# A nanobody against DNA polymerase III subunit gamma/tau

A histidine on a largely helical surface of the target lay ringed by the charged and aromatic side chains of a designed nanobody. The target was DNA polymerase III subunit gamma/tau from Weeksellaceae, possibly a single domain of it. All structures and binding effects described here were computed, and none was measured in an experiment.

Target sequence: MPNSHFTETDLQTEWKWFLDQIQQKDIVIYNAISGFKVHKEDEDLIRIFYPSDTAKSEFDKVSHDFLNHFRHKVHNYRFRVEYKMDAVNLKKEIVTKRSLFEKYVQINPVLKELDDLFKLDLS

Starting nanobody: EVQLVESGGGVVQPGGSLRLSCAASGFTFSDYEMSWVRQAPGKGPEWVSRIYQTGYFKYYADSVKGRFTISRDNSKNTLYLQMNSLRPEDTALYYCARWNDETGSEDSSSQGTLVTVSS

The two are predicted to dock like this:
């Protein structure tokens, strides 16, 4: 079974394509993962940076689809994947979106009650 | 034990349609990429189509694009191939296969069902 070399450019091209496809198919997953960073760290290592465990859980629903797409596209079935949380850099982008939500909650307290209810209902 | 059992083959005239089914058991179907492969008389295997775990992504060989549609129902553990506008060159043994990410190859397949397109 041959394993071909792939490049950072290959990875970025296919990640961008994948995000575009997910945006069309499942906007909730897209919104959770659009801020992830994917990088080639070694000849056989891809590292994926995510901002929170909640966002990672959404990616887990479709992670096999992306990785199988990429494996077939570059003809490489040997690479490993590592996941790392980068809350500092990626959380800045998410705090901006959360800050907008919190502004709306101050205007409409029902949103805060719904947000609290969902947090308690999720164990 | 992994089992893949296909059905739906037969004889059809050019321009006709057939729907193939592949029932899976013995593994968690939704965890696996699945494919259809065909083998025409006197030829080697030809990949026809693949579908990834969620069903969101589907791929086809150029020879069948626009005519064949792969799908899956993970709640029924079943893979499908809808074949429309059939041509004599589509005559082949069709089988479904499970992809193994670790080996980069198909590690299980059905026995196959014969599709004959002939007037």
């Amino acid at each position: 079974m041959p394993n071909s070399h792939f490049t950072e450019t290959d990875l970025q091209t296919e990640w961008k394509w994948f995000l575009d496809q997910i945006q069309q198919k499942d906007i909730v997953i897209y919104n959770a993962i659009s801020g992830f960073k994917v990088h080639k760290e070694d000849e056989d290592l891809i590292r994926i940076f995510y901002p929170s465990d909640t966002a990672k859980s959404e990616f887990d629903k479709v992670s096999h689809d992306f990785l199988n797409h990429f494996r077939h596209k570059v003809h490489n079935y040997r690479f490993r994947v590592e996941y790392k949380m980068d809350a500092v850099n990626l959380k800045k982008e998410i705090v901006t979106k959360r800050s907008l939500f919190e502004k709306y909650v101050q205007i409409n307290p029902v949103l805060k009650e719904l947000d609290d209810l969902f947090k308690l209902d999720l164990s | 034990e992994v089992q893949l059992v296909e059905s739906g083959g037969g004889v059809v005239q050019p321009g006709g349609s057939l729907r193939l089914s592949c029932a899976a058991s013995g593994f968690t179907f939704s965890d696996y990429e699945m494919s259809w492969v065909r083998q025409a008389p006197g030829k080697g295997p030809e990949w026809v189509s693949r579908i990834y775990q969620t069903g969101y992504f589907k791929y086809y060989a150029d020879s069948v694009k626009g005519r064949f549609t792969i799908s899956r129902d993970n709640s029924k553990n079943t893979l499908y191939l809808q074949m429309n506008s059939l041509r004599p060159e589509d005559t082949a043994l069709y089988y479904c296969a499970r992809w193994n990410d670790e080996t980069g190859s198909e590690d299980s397949s059905s026995q196959g069902t014969l599709v004959t397109v002939s007037s």

Numbering runs sequentially along each chain, without an antibody scheme. The histidine, target His72, met binder Glu33, Arg50, Tyr52 and Trp99. Nearby, binder Gln53 and Thr54 hydrogen-bonded to target Asp65, while binder Tyr56 and Phe57 reached toward target Lys25. Each trial altered the current lead, initially the starting nanobody.

## 1. F57W+D101P

F57W+D101P was predicted to weaken binding severely. Binder Phe57 had rested against target Trp17, Phe18, Gln21, Ile22, Lys25 and Asp65, while binder Asp101 had formed a hydrogen bond to target Asn68 and a salt bridge to Arg71. The variant could not be placed reliably on the target. Tryptophan may have been too bulky, or proline may have distorted its loop, but the two effects were not separated.

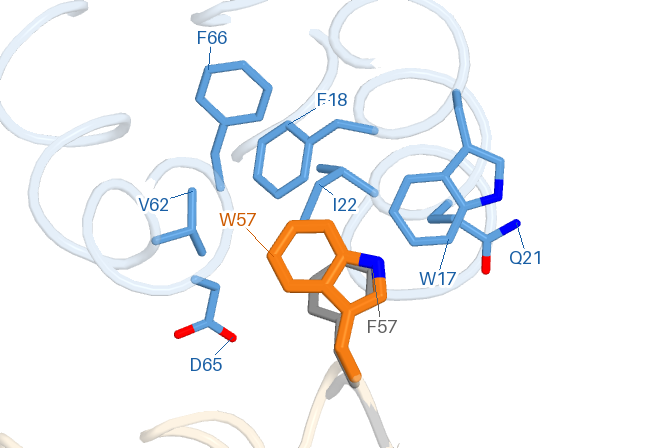
F57W laid onto the earlier pose, with the old side chain gray, the new one orange and target residues, including Trp17, Phe18 and Ile22, blue. Throughout, dashed lines are the polar contacts of just the one model drawn; the text counts only contacts that most of the models share.

## 2. Y56L

Y56L was expected to reduce affinity. Binder Tyr56 had lain against target Lys25 and Val62, with a hydrogen bond to Asp26 and a backbone hydrogen bond to Lys25. Leucine kept only the packing against Lys25, suggesting that this partly polar patch called for tyrosine's reach and hydroxyl group.

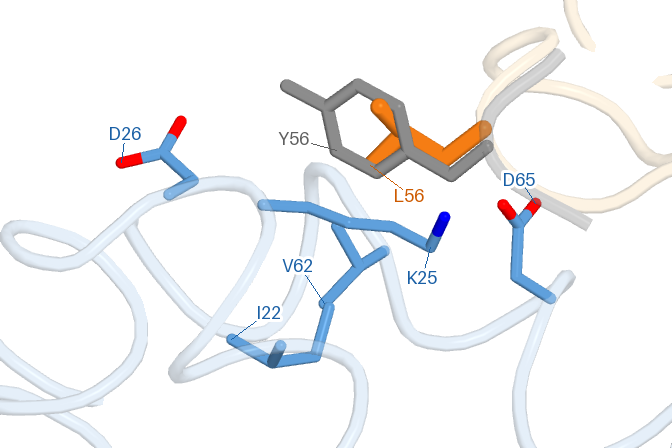
Y56L beside target Lys25, Asp26 and Val62.

## 3. E102D

With E102D, predicted binding was essentially unchanged, and the change was not kept. Binder Glu102 had only grazed target Tyr77, and the shorter aspartate made no lasting contact. The charge was preserved, and there was apparently little to lose.

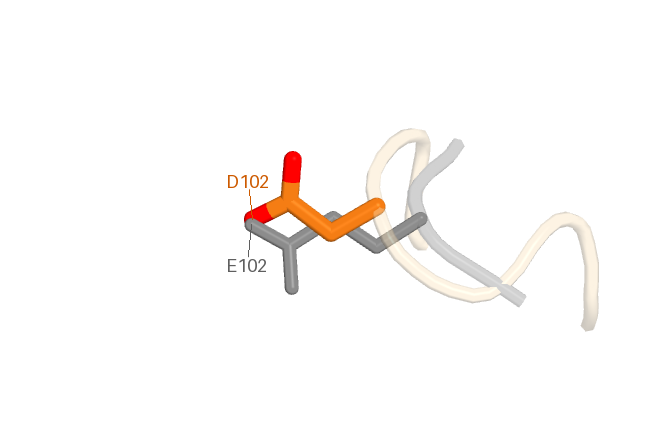
E102D, with no target residue close enough to be drawn.

## 4. T103L

T103L left expected affinity about the same and was set aside. Binder Thr103 had no regular partner on the target, and leucine merely brushed target Met1. So light a touch probably buried too little nonpolar surface to matter.

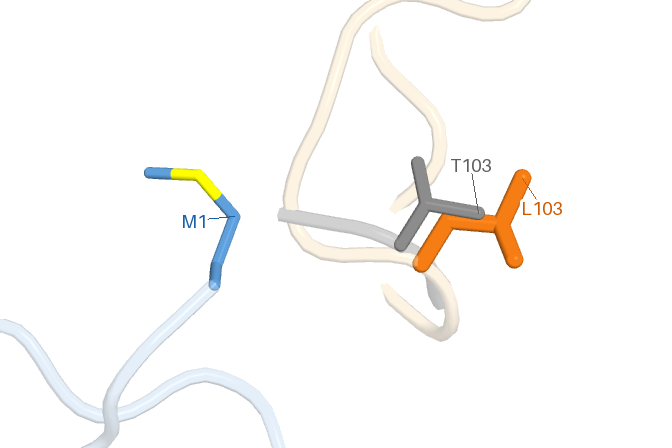
T103L near target Met1.

## 5. D101N+E106F

D101N+E106F was predicted to strengthen binding, and the variant became the current lead. Binder Asn101 retained the hydrogen bond to target Asn68 and the packing against Arg71, giving up aspartate's salt bridge. Binder position 106 made no persistent target contact as either glutamate or phenylalanine.

The contacts did not explain the gain, and neither change was tested alone. An exposed salt bridge often contributes little because its charges are already well solvated, which may be why a neutral amide was acceptable here.

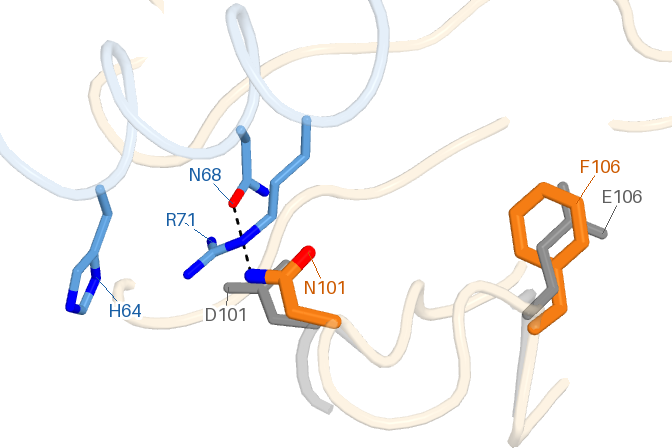
D101N+E106F, shown with target His64, Asn68 and Arg71.

## 6. Y52K+E102V

Y52K+E102V was expected to reduce affinity sharply. Binder Tyr52 had packed against target Asp65, Asn68, His69 and His72, whereas binder Glu102 had only skimmed target Met1 and Tyr77. No dependable bound arrangement emerged. Lysine was the likelier cause, since it put a charge at a closely packed position, although valine could have contributed.

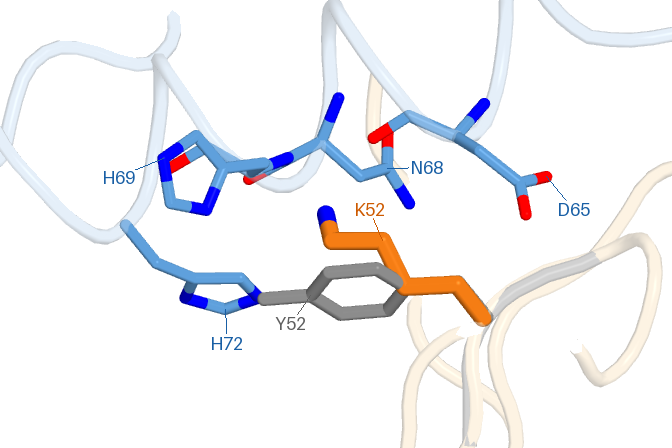
Y52K laid onto the earlier pose, among target Asp65, Asn68, His69 and His72.

## 7. R50D

The charge reversal R50D was predicted to weaken binding greatly. Binder Arg50 had leaned on target His72, and with aspartate the nanobody's position became uncertain. Arginine's long chain and flat guanidinium group can lie against a histidine ring. Aspartate probably fell short, and may also have repelled binder Glu33, another partner of that histidine.

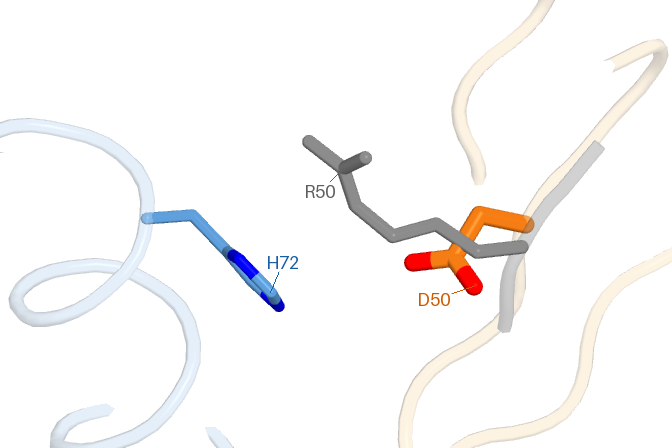
R50D beside target His72.

## 8. F57R

F57R was expected to reduce affinity by a wide margin. Binder Phe57 had occupied the patch around target Trp17, Phe18 and Ile22, and the arginine variant gave no convincing complex. Those nonpolar side chains would offer little compensation for stripping water from a charged group, even with target Asp65 nearby.

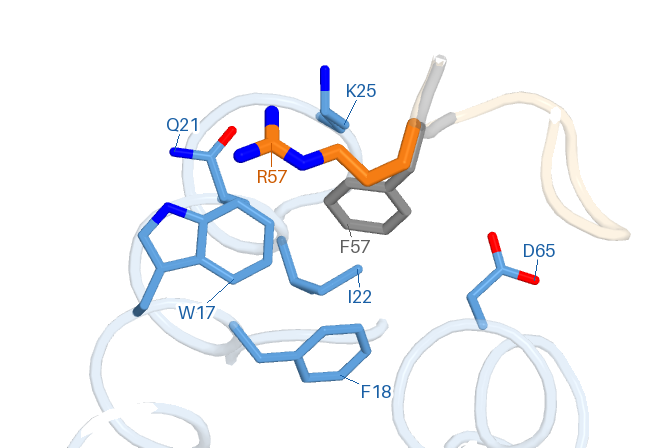
F57R laid onto the earlier pose, facing target Trp17, Phe18, Ile22 and Asp65.

## 9. G55Y+Y56N

Together, G55Y+Y56N were predicted to weaken binding substantially. Binder Gly55 had made glancing contact with target Asp65, and binder Tyr56 had engaged target Lys25, Asp26 and Val62. The variant had no well-defined binding mode. A large ring at 55 might have crowded the loop or restricted its backbone, while asparagine at 56 lacked tyrosine's reach. Either could have caused the loss.

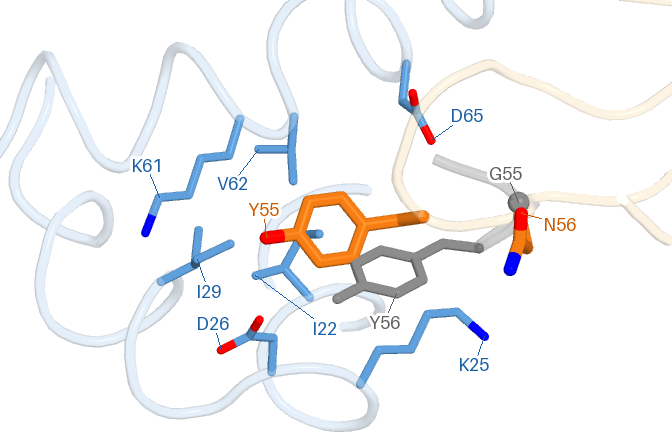
G55Y+Y56N laid onto the earlier pose, near target Lys25, Asp26, Val62 and Asp65.

## 10. Y56G+G104A

Y56G+G104A was expected to reduce affinity steeply. Glycine removed the binder ring that had spanned target Lys25, Asp26 and Val62, while alanine replaced a glycine that scarcely reached target Tyr77. The resulting complex was too uncertain to interpret. Given the earlier Y56L result, loss of the tyrosine was a plausible cause, though this pair alone could not establish it.

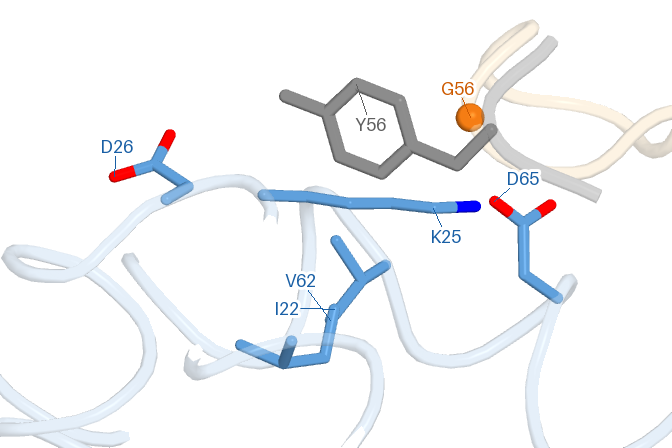
Y56G with target Ile22, Lys25, Asp26 and Val62.

## 11. G104A

On its own, G104A was predicted to strengthen binding, and it joined D101N+E106F in the current lead. Where binder Gly104 had only brushed target Tyr77, alanine packed against both Pro2 and Tyr77. Its methyl group probably filled a small space beside these target loop residues, and may also have stiffened the binder loop. This pointed to Y56G as the damaging change in the preceding trial.

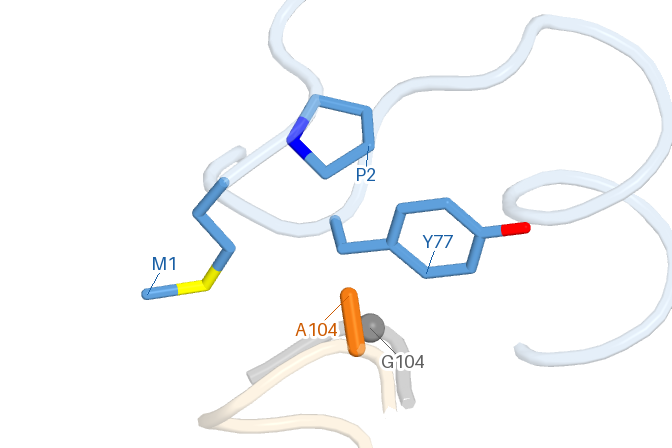
G104A beside target Met1, Pro2 and Tyr77.

## 12. E33Y

E33Y was expected to reduce affinity greatly. Binder Glu33 had hydrogen-bonded to target Asn68 and His72 and lain against the histidine, whereas tyrosine only packed against Asn68. Elsewhere, binder Gln53 gained a hydrogen bond to target Asn68, and binder Asn101 traded its packing against target Arg71 for Tyr77. These adjustments apparently could not replace a compact polar group that linked two target side chains.

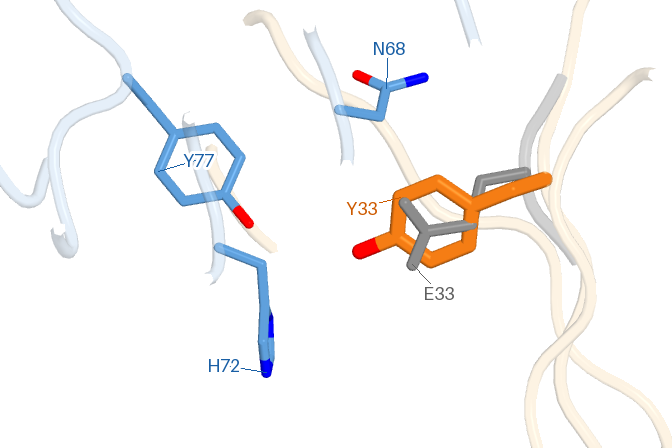
E33Y with target Asn68, His72 and Tyr77.

## 13. Y52L

Y52L was expected to enhance affinity and was carried into the current lead. Binder Leu52 kept tyrosine's packing against target Asp65 and His69 but relinquished Asn68 and His72, while binder Ala104 gained contact with target Met1. The reduced contact at 52 did not itself explain the improvement. One possibility was that a smaller nonpolar side chain let the surrounding interface settle more comfortably.

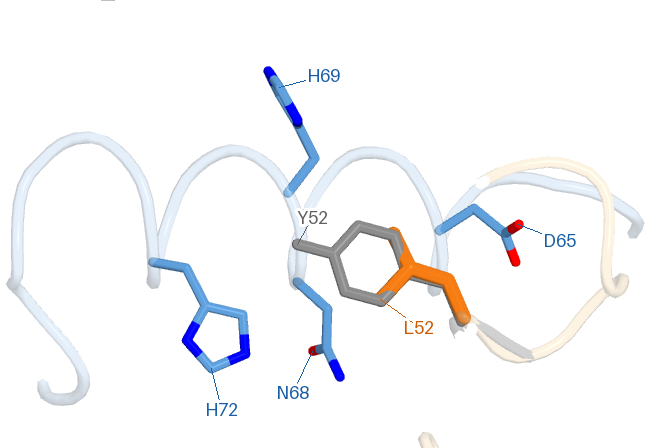
Y52L among target Asp65, Asn68, His69 and His72.

## 14. R50D+F57A

R50D+F57A was predicted to weaken binding severely. The changes removed the binder arginine beside target His72 and the ring beside target Trp17, Phe18 and Ile22, leaving no reliable placement. Alanine would probably have left that nonpolar patch poorly covered, but R50D had already been very costly alone, so the share due to F57A was unknown.

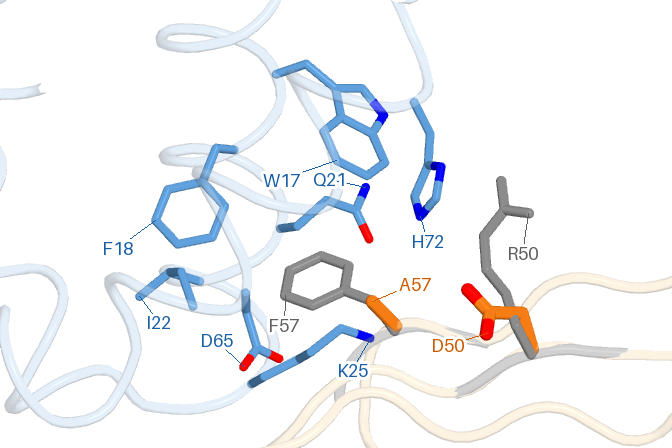
R50D+F57A laid onto the earlier pose, with target Trp17, Phe18, Ile22 and His72.

## 15. F57R+E102Q

For F57R+E102Q, the expectation was a large reduction in affinity. Binder Phe57 had still covered the patch around target Trp17, while binder Glu102 had only just reached target Met1. The variant's bound position could not be established. Because F57R alone had behaved similarly, a charge against the nonpolar patch was the simplest explanation.

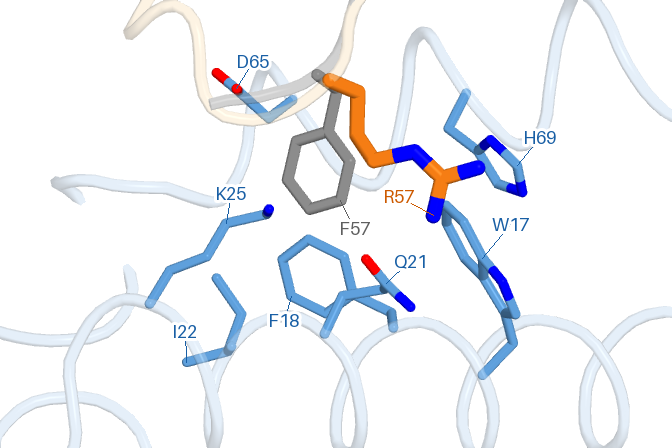
F57R laid onto the earlier pose, near target Trp17, Phe18, Ile22 and His69.

## 16. E102M

E102M made no appreciable difference to predicted binding and was not retained. Binder Met102, like the glutamate, only grazed target Met1. Together with E102D, this suggested that neither length nor charge mattered much at this peripheral position.

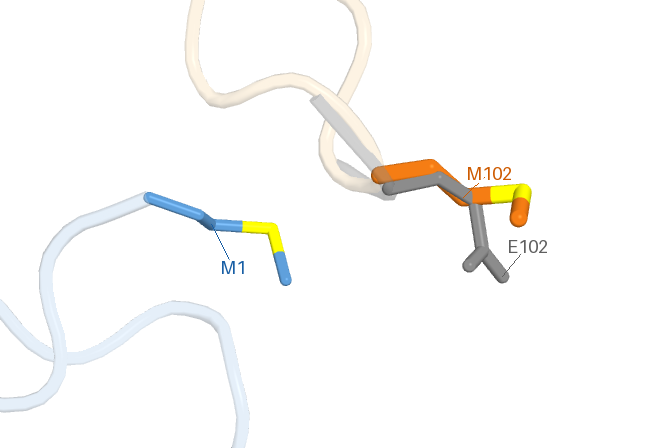
E102M near target Met1.

## 17. E33Q+R50Q

E33Q+R50Q was predicted to weaken binding sharply. Binder Gln33 preserved the hydrogen bonds to target Asn68 and His72 and packed against both. Binder Gln50, however, hardly reached target His72, and binder Asn101 lost its packing against target Arg71.

These modest shifts only partly accounted for so large a loss. The opposite charges of binder Glu33 and Arg50 may have helped organize the surface around the histidine, but neither glutamine was tested separately.

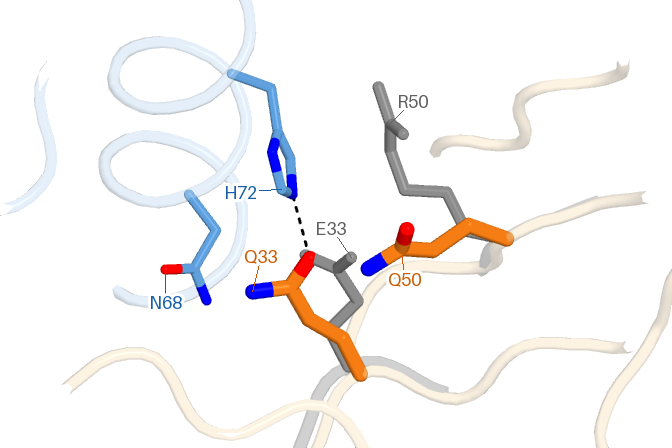
E33Q+R50Q beside target Asn68 and His72.

## What the target wanted from a binder

The best design overall carried Y52L+D101N+G104A+E106F. It was predicted to bind far more strongly than the starting nanobody, and its interface was modelled with confidence.

Final nanobody: EVQLVESGGGVVQPGGSLRLSCAASGFTFSDYEMSWVRQAPGKGPEWVSRILQTGYFKYYADSVKGRFTISRDNSKNTLYLQMNSLRPEDTALYYCARWNNETASFDSSSQGTLVTVSS

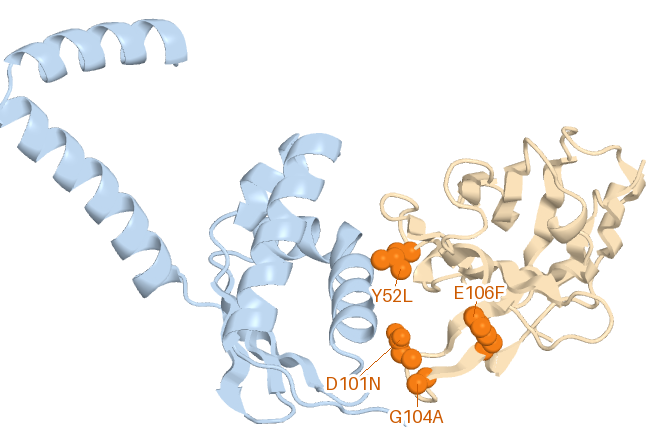
The whole final complex, with the target pale blue, the binder pale orange and the side chains that differ from the start as orange spheres.

The predictions favored a pair of aromatic binder residues on one side of the site: Phe57 against the nonpolar patch of target Trp17, Phe18 and Ile22, and Tyr56 across target Lys25 and Val62, with a hydrogen bond to Asp26. Around target His72, they favored binder Glu33 for hydrogen bonding and Arg50 for packing. Binder Gln53, Thr54, Tyr59 and Trp99 also contacted the target but were never varied.

Modest nonpolar side chains were preferred at binder positions 52 and 104, with leucine against target Asp65 and His69 and alanine against target Met1 and Tyr77. Binder Asn101 was favored in combination with Phe106, without a salt bridge to target Arg71, while binder positions 102 and 103 were indifferent to the single changes tried. The predictions argued against putting arginine at binder position 57, shortening Tyr56, placing a bulky ring at 33, reversing the charge at 50, or neutralizing 33 and 50 together.